Refining a nanobody against a bacterial 6-phospho-beta-glucosidase

Our starting design is a nanobody that sits with all three CDR loops against a segment of a bacterial 6-phospho-beta-glucosidase.

The target sequence: MSQKLKVVTIGGGSSYTPELLEGFIKRYHELPVSELWLVDVEGGKAKLDIIFDLCQRMIDNAGVPMKLYKTLDRREALKDADFVTTQLRVGQLPARELDERIH

The starting nanobody: QVQLVESGGGLVQPGGSLRLSCAASRSLSSFLAMGWYRQAPGKERESVASHFIRGKTAYADSVKGRFTISRDNAKNTVYLQMNSLKPEDTAVYYCTTIIMSNLDPSWGQGTQVTVSS

Co-folded model of the target and the binder:
Amino acid sequence: MSQKLKVVTIGGGSSYTPELLEGFIKRYHELPVSELWLVDVEGGKAKLDIIFDLCQRMIDNAGVPMKLYKTLDRREALKDADFVTTQLRVGQLPARELDERIH
Amino acid sequence: QVQLVESGGGLVQPGGSLRLSCAASRSLSSFLAMGWYRQAPGKERESVASHFIRGKTAYADSVKGRFTISRDNAKNTVYLQMNSLKPEDTAVYYCTTIIMSNLDPSWGQGTQVTVSS
Repeated sequence: MSQKLKVVTIGGGSSYTPELLEGFIKRYHELPVSELWLVDVEGGKAKLDIIFDLCQRMIDNAGVPMKLYKTLDRREALKDADFVTTQLRVGQLPARELDERIH
Repeated sequence: QVQLVESGGGLVQPGGSLRLSCAASRSLSSFLAMGWYRQAPGKERESVASHFIRGKTAYADSVKGRFTISRDNAKNTVYLQMNSLKPEDTAVYYCTTIIMSNLDPSWGQGTQVTVSS
């Protein structure tokens, strides 16, 4: 049996994105996130590019069949997404909210 | 921190049906995945059925067409309808879930299903 999930992370240029990715990699067999999109705004592009490169190396080292994308166009990213996260940091705990809005 | 309570197991003859329930202590809308695993004596635990947040489902080949996973958000309950049961379906069935804030699976205590004449 196999299923493939597309996940979109709004604010994907966050320094917390590698921690999220590590979680998805660890749980790939239970939660098969095969497509991950990192979305940010123009002002965050430089950090998005850095975080994307780091995350790509993590995927390559782990050997999971996950495809990583980056974009500044959230409408492109949200197409056919299975779920959406927003990178919010509230005090001492990472807070990732599910955004069930799908375009 | 998610509590899961399975029920509905029992003894049934081959060809019979059972419906397993898994009551969750949190709203199902926070779950990325919910699923059923089973473990027979001397065997490794195996995935049986999964229900993902947007409604995608997945089934083991050995149960396709016989088992159906579903959810009732109002009751915070996930179900496994098991039809056309066979002796090889005999196992302890576990409910599991994954939430965004903690990607480690939560597990219930299990419910025994025995298919025997």

Every structure and outcome here is a computed prediction, with no experimental test behind it. Numbering runs sequentially along each chain, without an antibody scheme.

In the middle of the interface, binder Leu32, Phe52 and Ile53 cover a hydrophobic patch formed by target Leu5, Leu31, Pro32, Phe83 and Leu98. On one side, binder Lys56 makes a salt bridge with target Asp82. On the other, CDR3 lies along the helix carrying target Gly23, Phe24 and Arg27. We compare each variant with the parent sequence, meaning the best design so far.

Variant 1. Arg54Phe, in CDR2, is predicted to diminish binding. The arginine hydrogen-bonds to the backbone of target Ala81 and rests against Asp82 and Ile102. With phenylalanine, the nanobody cannot be placed reliably, perhaps because this acidic loop prefers a polar partner.

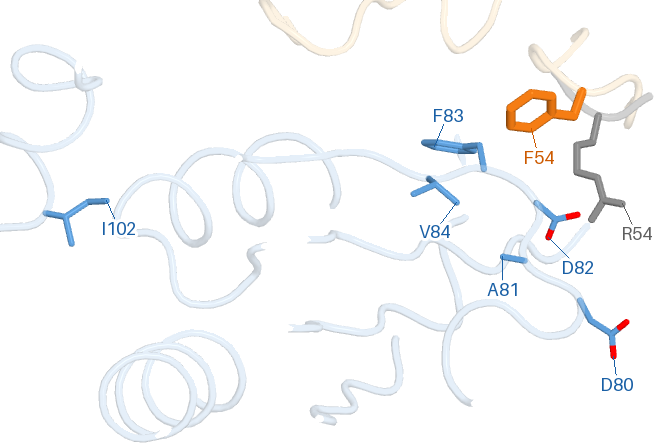
Arg54Phe beside target Ala81, Asp82 and Ile102, with the old side chain gray, the new one orange and target residues blue. Each close-up shows one of several predicted models, with close polar atoms joined by dashes; the text counts only contacts that most of the models share.

Variant 2. For Pro105Val, in CDR3, the prediction is diminished binding. Proline leans on target Arg27, and the variant has no dependable pose, so the contacts leave the cause open.

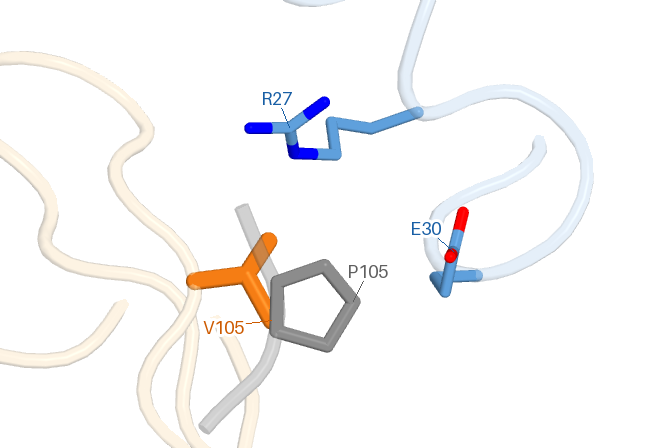
Pro105Val near target Arg27 and Glu30.

Variant 3. Together, Ser30Tyr, Tyr59Met and Pro105Asp are predicted to diminish binding. In the parent sequence, Ser30 only grazes target Leu98, Tyr59 has no lasting contact, and Pro105 meets target Arg27. The new placement is uncertain. Aspartate might be repelled by nearby target Glu30, but we cannot separate the three changes.

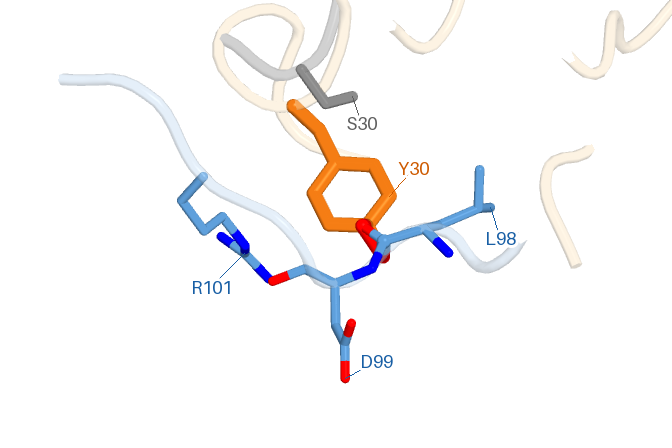
Ser30Tyr with target Leu98, Asp99 and Arg101.

Variant 4. Leu32Met, Lys56Thr and Ala58Val are predicted to diminish binding, and they leave the pose unresolved. Binder Leu32 normally sits on the hydrophobic patch and Ala58 against target Gln3, while Lys56 reaches both Asp82 and the Lys4 backbone on the target. Threonine cannot supply that salt bridge, which may account for part of the loss.

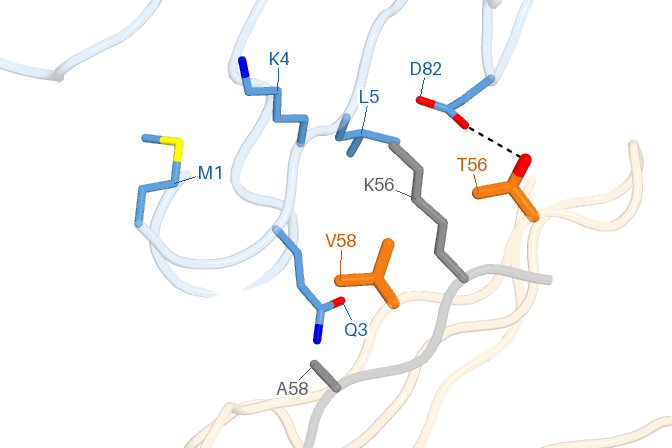
Lys56Thr and Ala58Val beside target Gln3, Lys4 and Asp82.

Variant 5. Ile53Val with Pro105Leu is predicted to boost binding. The shorter Val53 trades target Phe83 and Leu98 for Asp82, while Leu105 keeps target Arg27 and also reaches Glu30. Charged side chains have hydrocarbon stems, and leucine may profit from lying across them, although neither change is tested alone. Nearby, binder Ile98 also gains contact with target Arg27. This becomes the parent sequence.

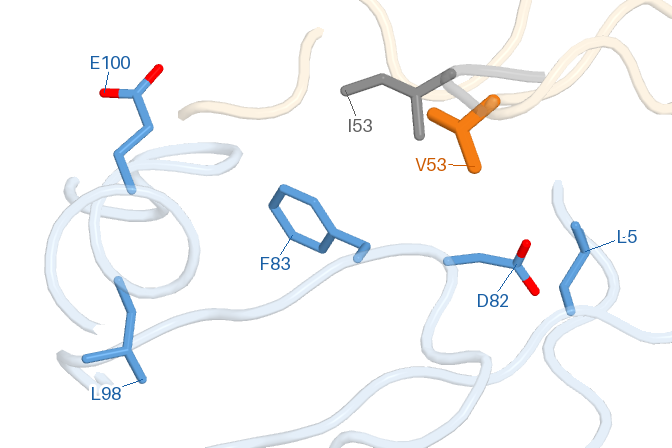
Ile53Val among target Asp82, Phe83 and Leu98.

Variant 6. Tyr59Phe, Ile98Val and Met100Val leave predicted binding about the same. Position 59 loses a faint contact with target Met1. Val98 keeps target Glu30 but lets go of Arg27 and Leu31, and position 100 moves from target Phe83 to Leu98. These conservative changes seem tolerated, but they are not carried forward.

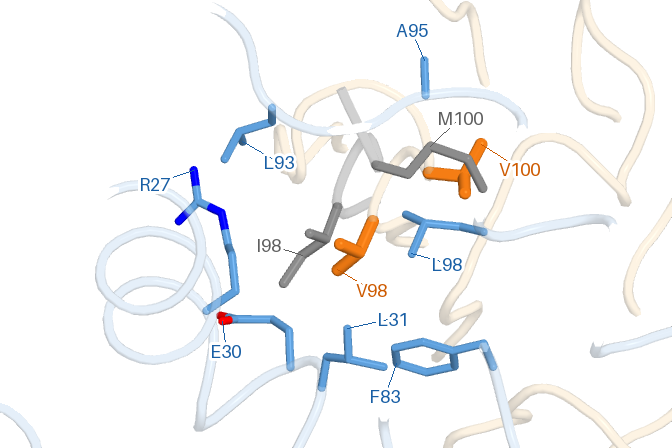
Ile98Val and Met100Val with target Arg27, Glu30, Leu31, Phe83 and Leu98.

Variant 7. With Ala58Thr, Ile98Gln and Asp104Tyr, binding is predicted to diminish sharply, and no trustworthy pose emerges. Binder Ala58 and Asp104 have only marginal contacts beforehand, whereas Ile98 nestles against target Arg27, Glu30 and Leu31. A polar glutamine could fit poorly there, though either companion change could also be responsible.

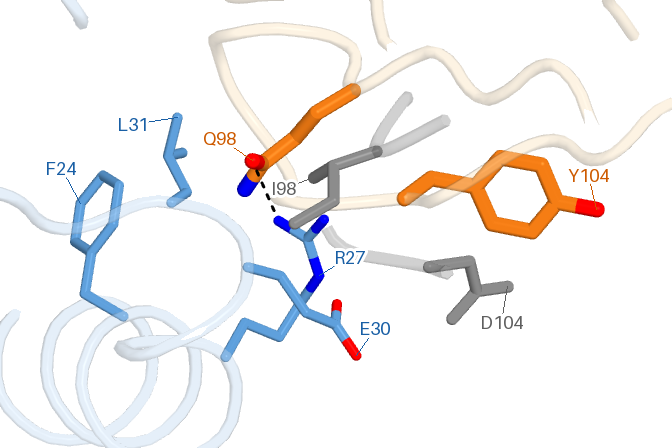
Ile98Gln and Asp104Tyr near target Phe24, Arg27, Glu30 and Leu31.

Variant 8. Ala58Ile is predicted to diminish binding greatly. Alanine just brushes target Met1 and Gln3, yet isoleucine leaves the nanobody without a settled position. There is probably little room for a branched side chain, so even a lightly engaged residue can be hard to replace.

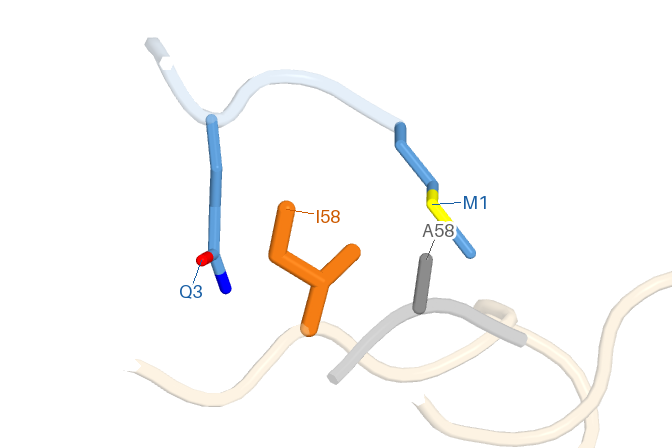
Ala58Ile beside target Met1 and Gln3.

Variant 9. Combining Ala33Ile, Phe52His and Leu105Gln is predicted to diminish binding severely. In the parent sequence, Phe52 covers target Leu5, Leu31 and Pro32, Leu105 spans target Arg27 and Glu30, and Ala33 skims target Glu30 and Leu31. We have no reliable new structure, but making two hydrophobic contact residues more polar is a plausible cost.

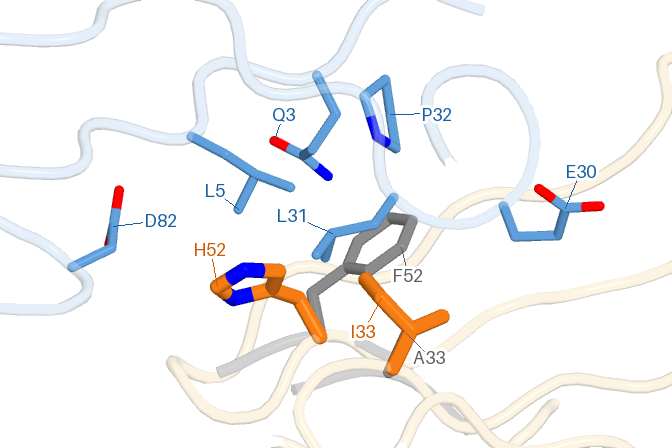
Phe52His and Ala33Ile, laid onto the earlier pose, with target Leu5, Glu30, Leu31 and Pro32.

Variant 10. Leu32Met with Ile98Glu is predicted to diminish binding by a wide margin, with no convincing pose. Binder Leu32 had been resting on target Leu31 and Phe83, and binder Ile98 on target Arg27, Glu30 and Leu31. Glutamate would bring a negative charge beside another, although the methionine may contribute too.

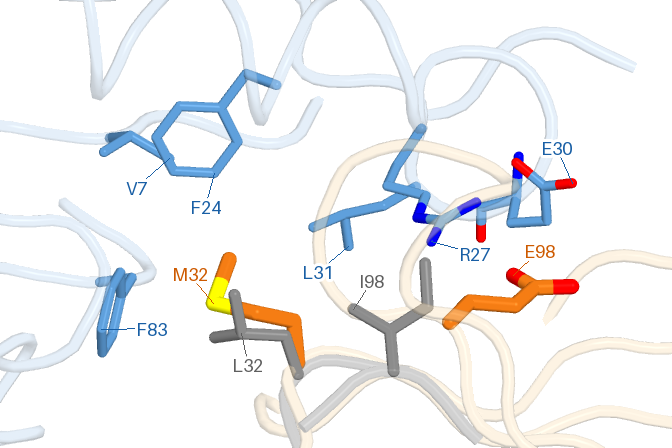
Ile98Glu and Leu32Met, overlaid on the earlier pose, near target Arg27, Glu30, Leu31 and Phe83.

Variant 11. Arg54Ser with Met100Ala is predicted to boost binding greatly. By this stage Arg54 has a salt bridge to target Asp82 and a hydrogen bond to the Asp80 backbone. Serine instead hydrogen-bonds directly to Asp82, while Ala100 gives up target Phe83 and scarcely reaches Glu97. The nanobody shifts, so that its framework Tyr37 hydrogen-bonds to target Glu30 and its Val53 moves onto target Phe83. Trimming two long side chains may let it settle better. Both changes are kept.

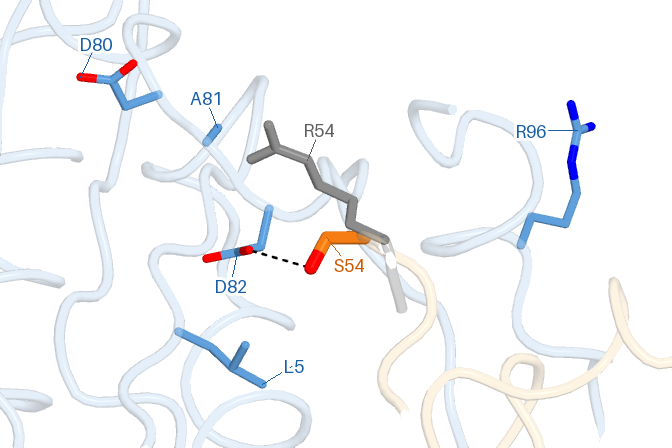
Arg54Ser beside target Asp80, Ala81 and Asp82.

Variant 12. For Phe52Tyr, the prediction is a boost in binding. Both rings contact target Gln3, Leu5, Leu31 and Pro32, and the hydroxyl gains no evident hydrogen bond with the target. Binder Tyr37 even loses target Glu30, and Ala58 loses target Met1, so the contacts do not explain the gain. Tyr52 joins the parent sequence.

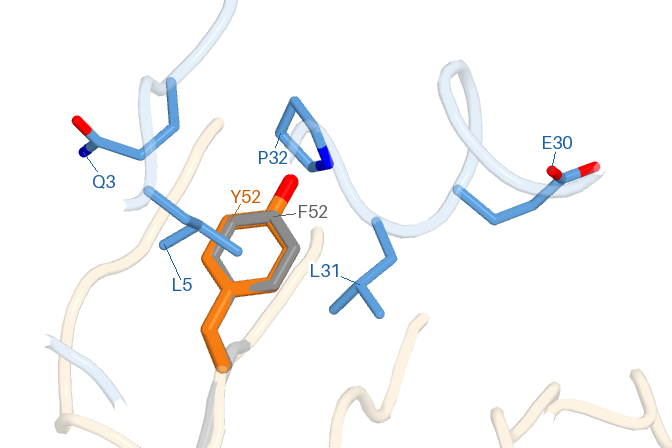
Phe52Tyr among target Gln3, Leu5, Leu31 and Pro32.

Variant 13. Ser54Thr and Leu105Asp are predicted to diminish binding steeply, leaving the placement in doubt. Binder Leu105 had been touching target Glu30, which could repel an aspartate. Threonine retains a hydroxyl, but its extra methyl might disturb the hydrogen bond that serine makes with target Asp82.

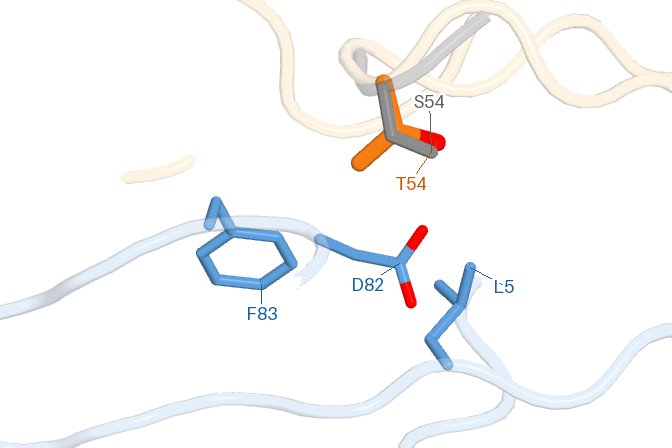
Ser54Thr, placed on the earlier pose, with target Leu5, Asp82 and Phe83.

Variant 14. As a set, Ala33Gln, Tyr59Ser and Ile98Val are predicted to boost binding. Gln33 rests against target Glu30, which alanine hardly reached. Val98 keeps that glutamate but loses target Arg27, and position 59 stays peripheral. Binder Tyr37 regains its hydrogen bond to Glu30, and Ala58 its contact with target Met1. Better enclosure of the glutamate may explain the gain, and all three changes go forward.

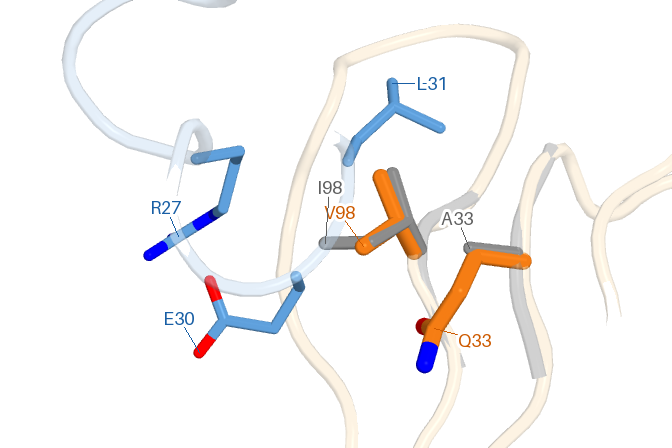
Ile98Val and Ala33Gln near target Arg27, Glu30 and Leu31, with the old binder laid onto the new pose.

Variant 15. Ser29Thr, in CDR1, leaves predicted binding essentially unchanged. Neither side chain holds a steady contact with the target, and the parent sequence stands.

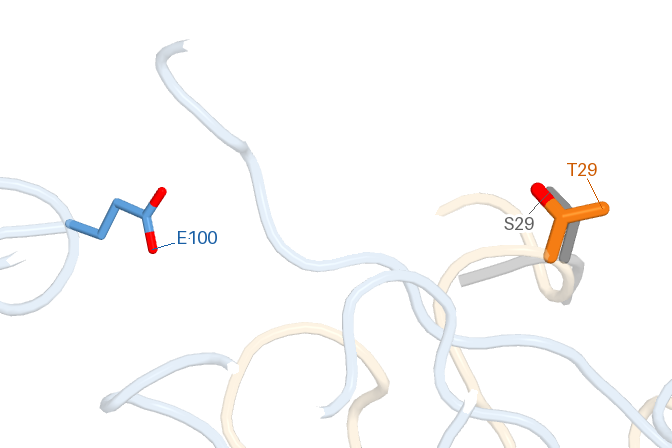
Ser29Thr with target Glu100.

Variant 16. Ser54Leu plus Ser101Met is predicted to diminish binding strongly. Leucine still touches target Asp82 but loses the hydrogen bond, while position 101 merely swaps a glancing contact with target Glu97 for one with Arg89. The missing hydrogen bond is the likelier cause, though the pair does not isolate it.

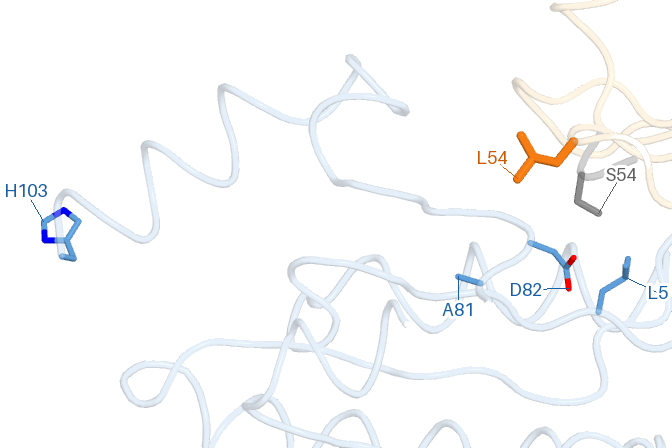
Ser54Leu beside target Leu5, Ala81, Asp82 and His103.

The best design overall is variant 14, which carries Ala33Gln, Phe52Tyr, Ile53Val, Arg54Ser, Tyr59Ser, Ile98Val, Met100Ala and Pro105Leu. Its interface is modelled with confidence, and it is predicted to bind far better than the starting design.

Its sequence: QVQLVESGGGLVQPGGSLRLSCAASRSLSSFLQMGWYRQAPGKERESVASHYVSGKTASADSVKGRFTISRDNAKNTVYLQMNSLKPEDTAVYYCTTVIASNLDLSWGQGTQVTVSS

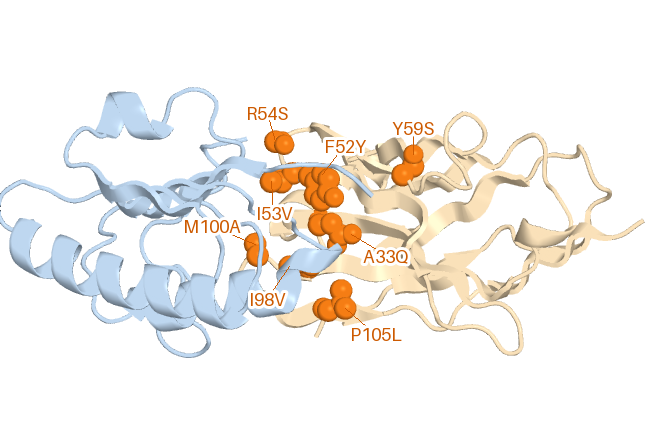
The final complex, with the target pale blue, the binder pale orange and side chains that differ from the start as orange spheres.

So what does this target want from a binder? The predictions favor a hydrophobic center, with binder Leu32, Val53 and an aromatic ring at 52, preferably tyrosine, covering target Leu5, Leu31, Pro32 and Phe83. At target Asp82, they favor a salt bridge from Lys56 and a small hydrogen-bond donor, Ser54, accompanied by a small residue at 100. Along the target helix, binder Leu103 and Leu105 supply nonpolar contact, while Gln33, Val98 and the hydrogen-bonding Tyr37 gather around target Glu30.

The clearest things to avoid are isoleucine at binder position 58, where alanine fares best, phenylalanine at 54 and valine at 105. The combined changes also argue, less directly, against losing Lys56, enlarging Ser54, or placing acidic or other polar side chains at binder positions 98 and 105.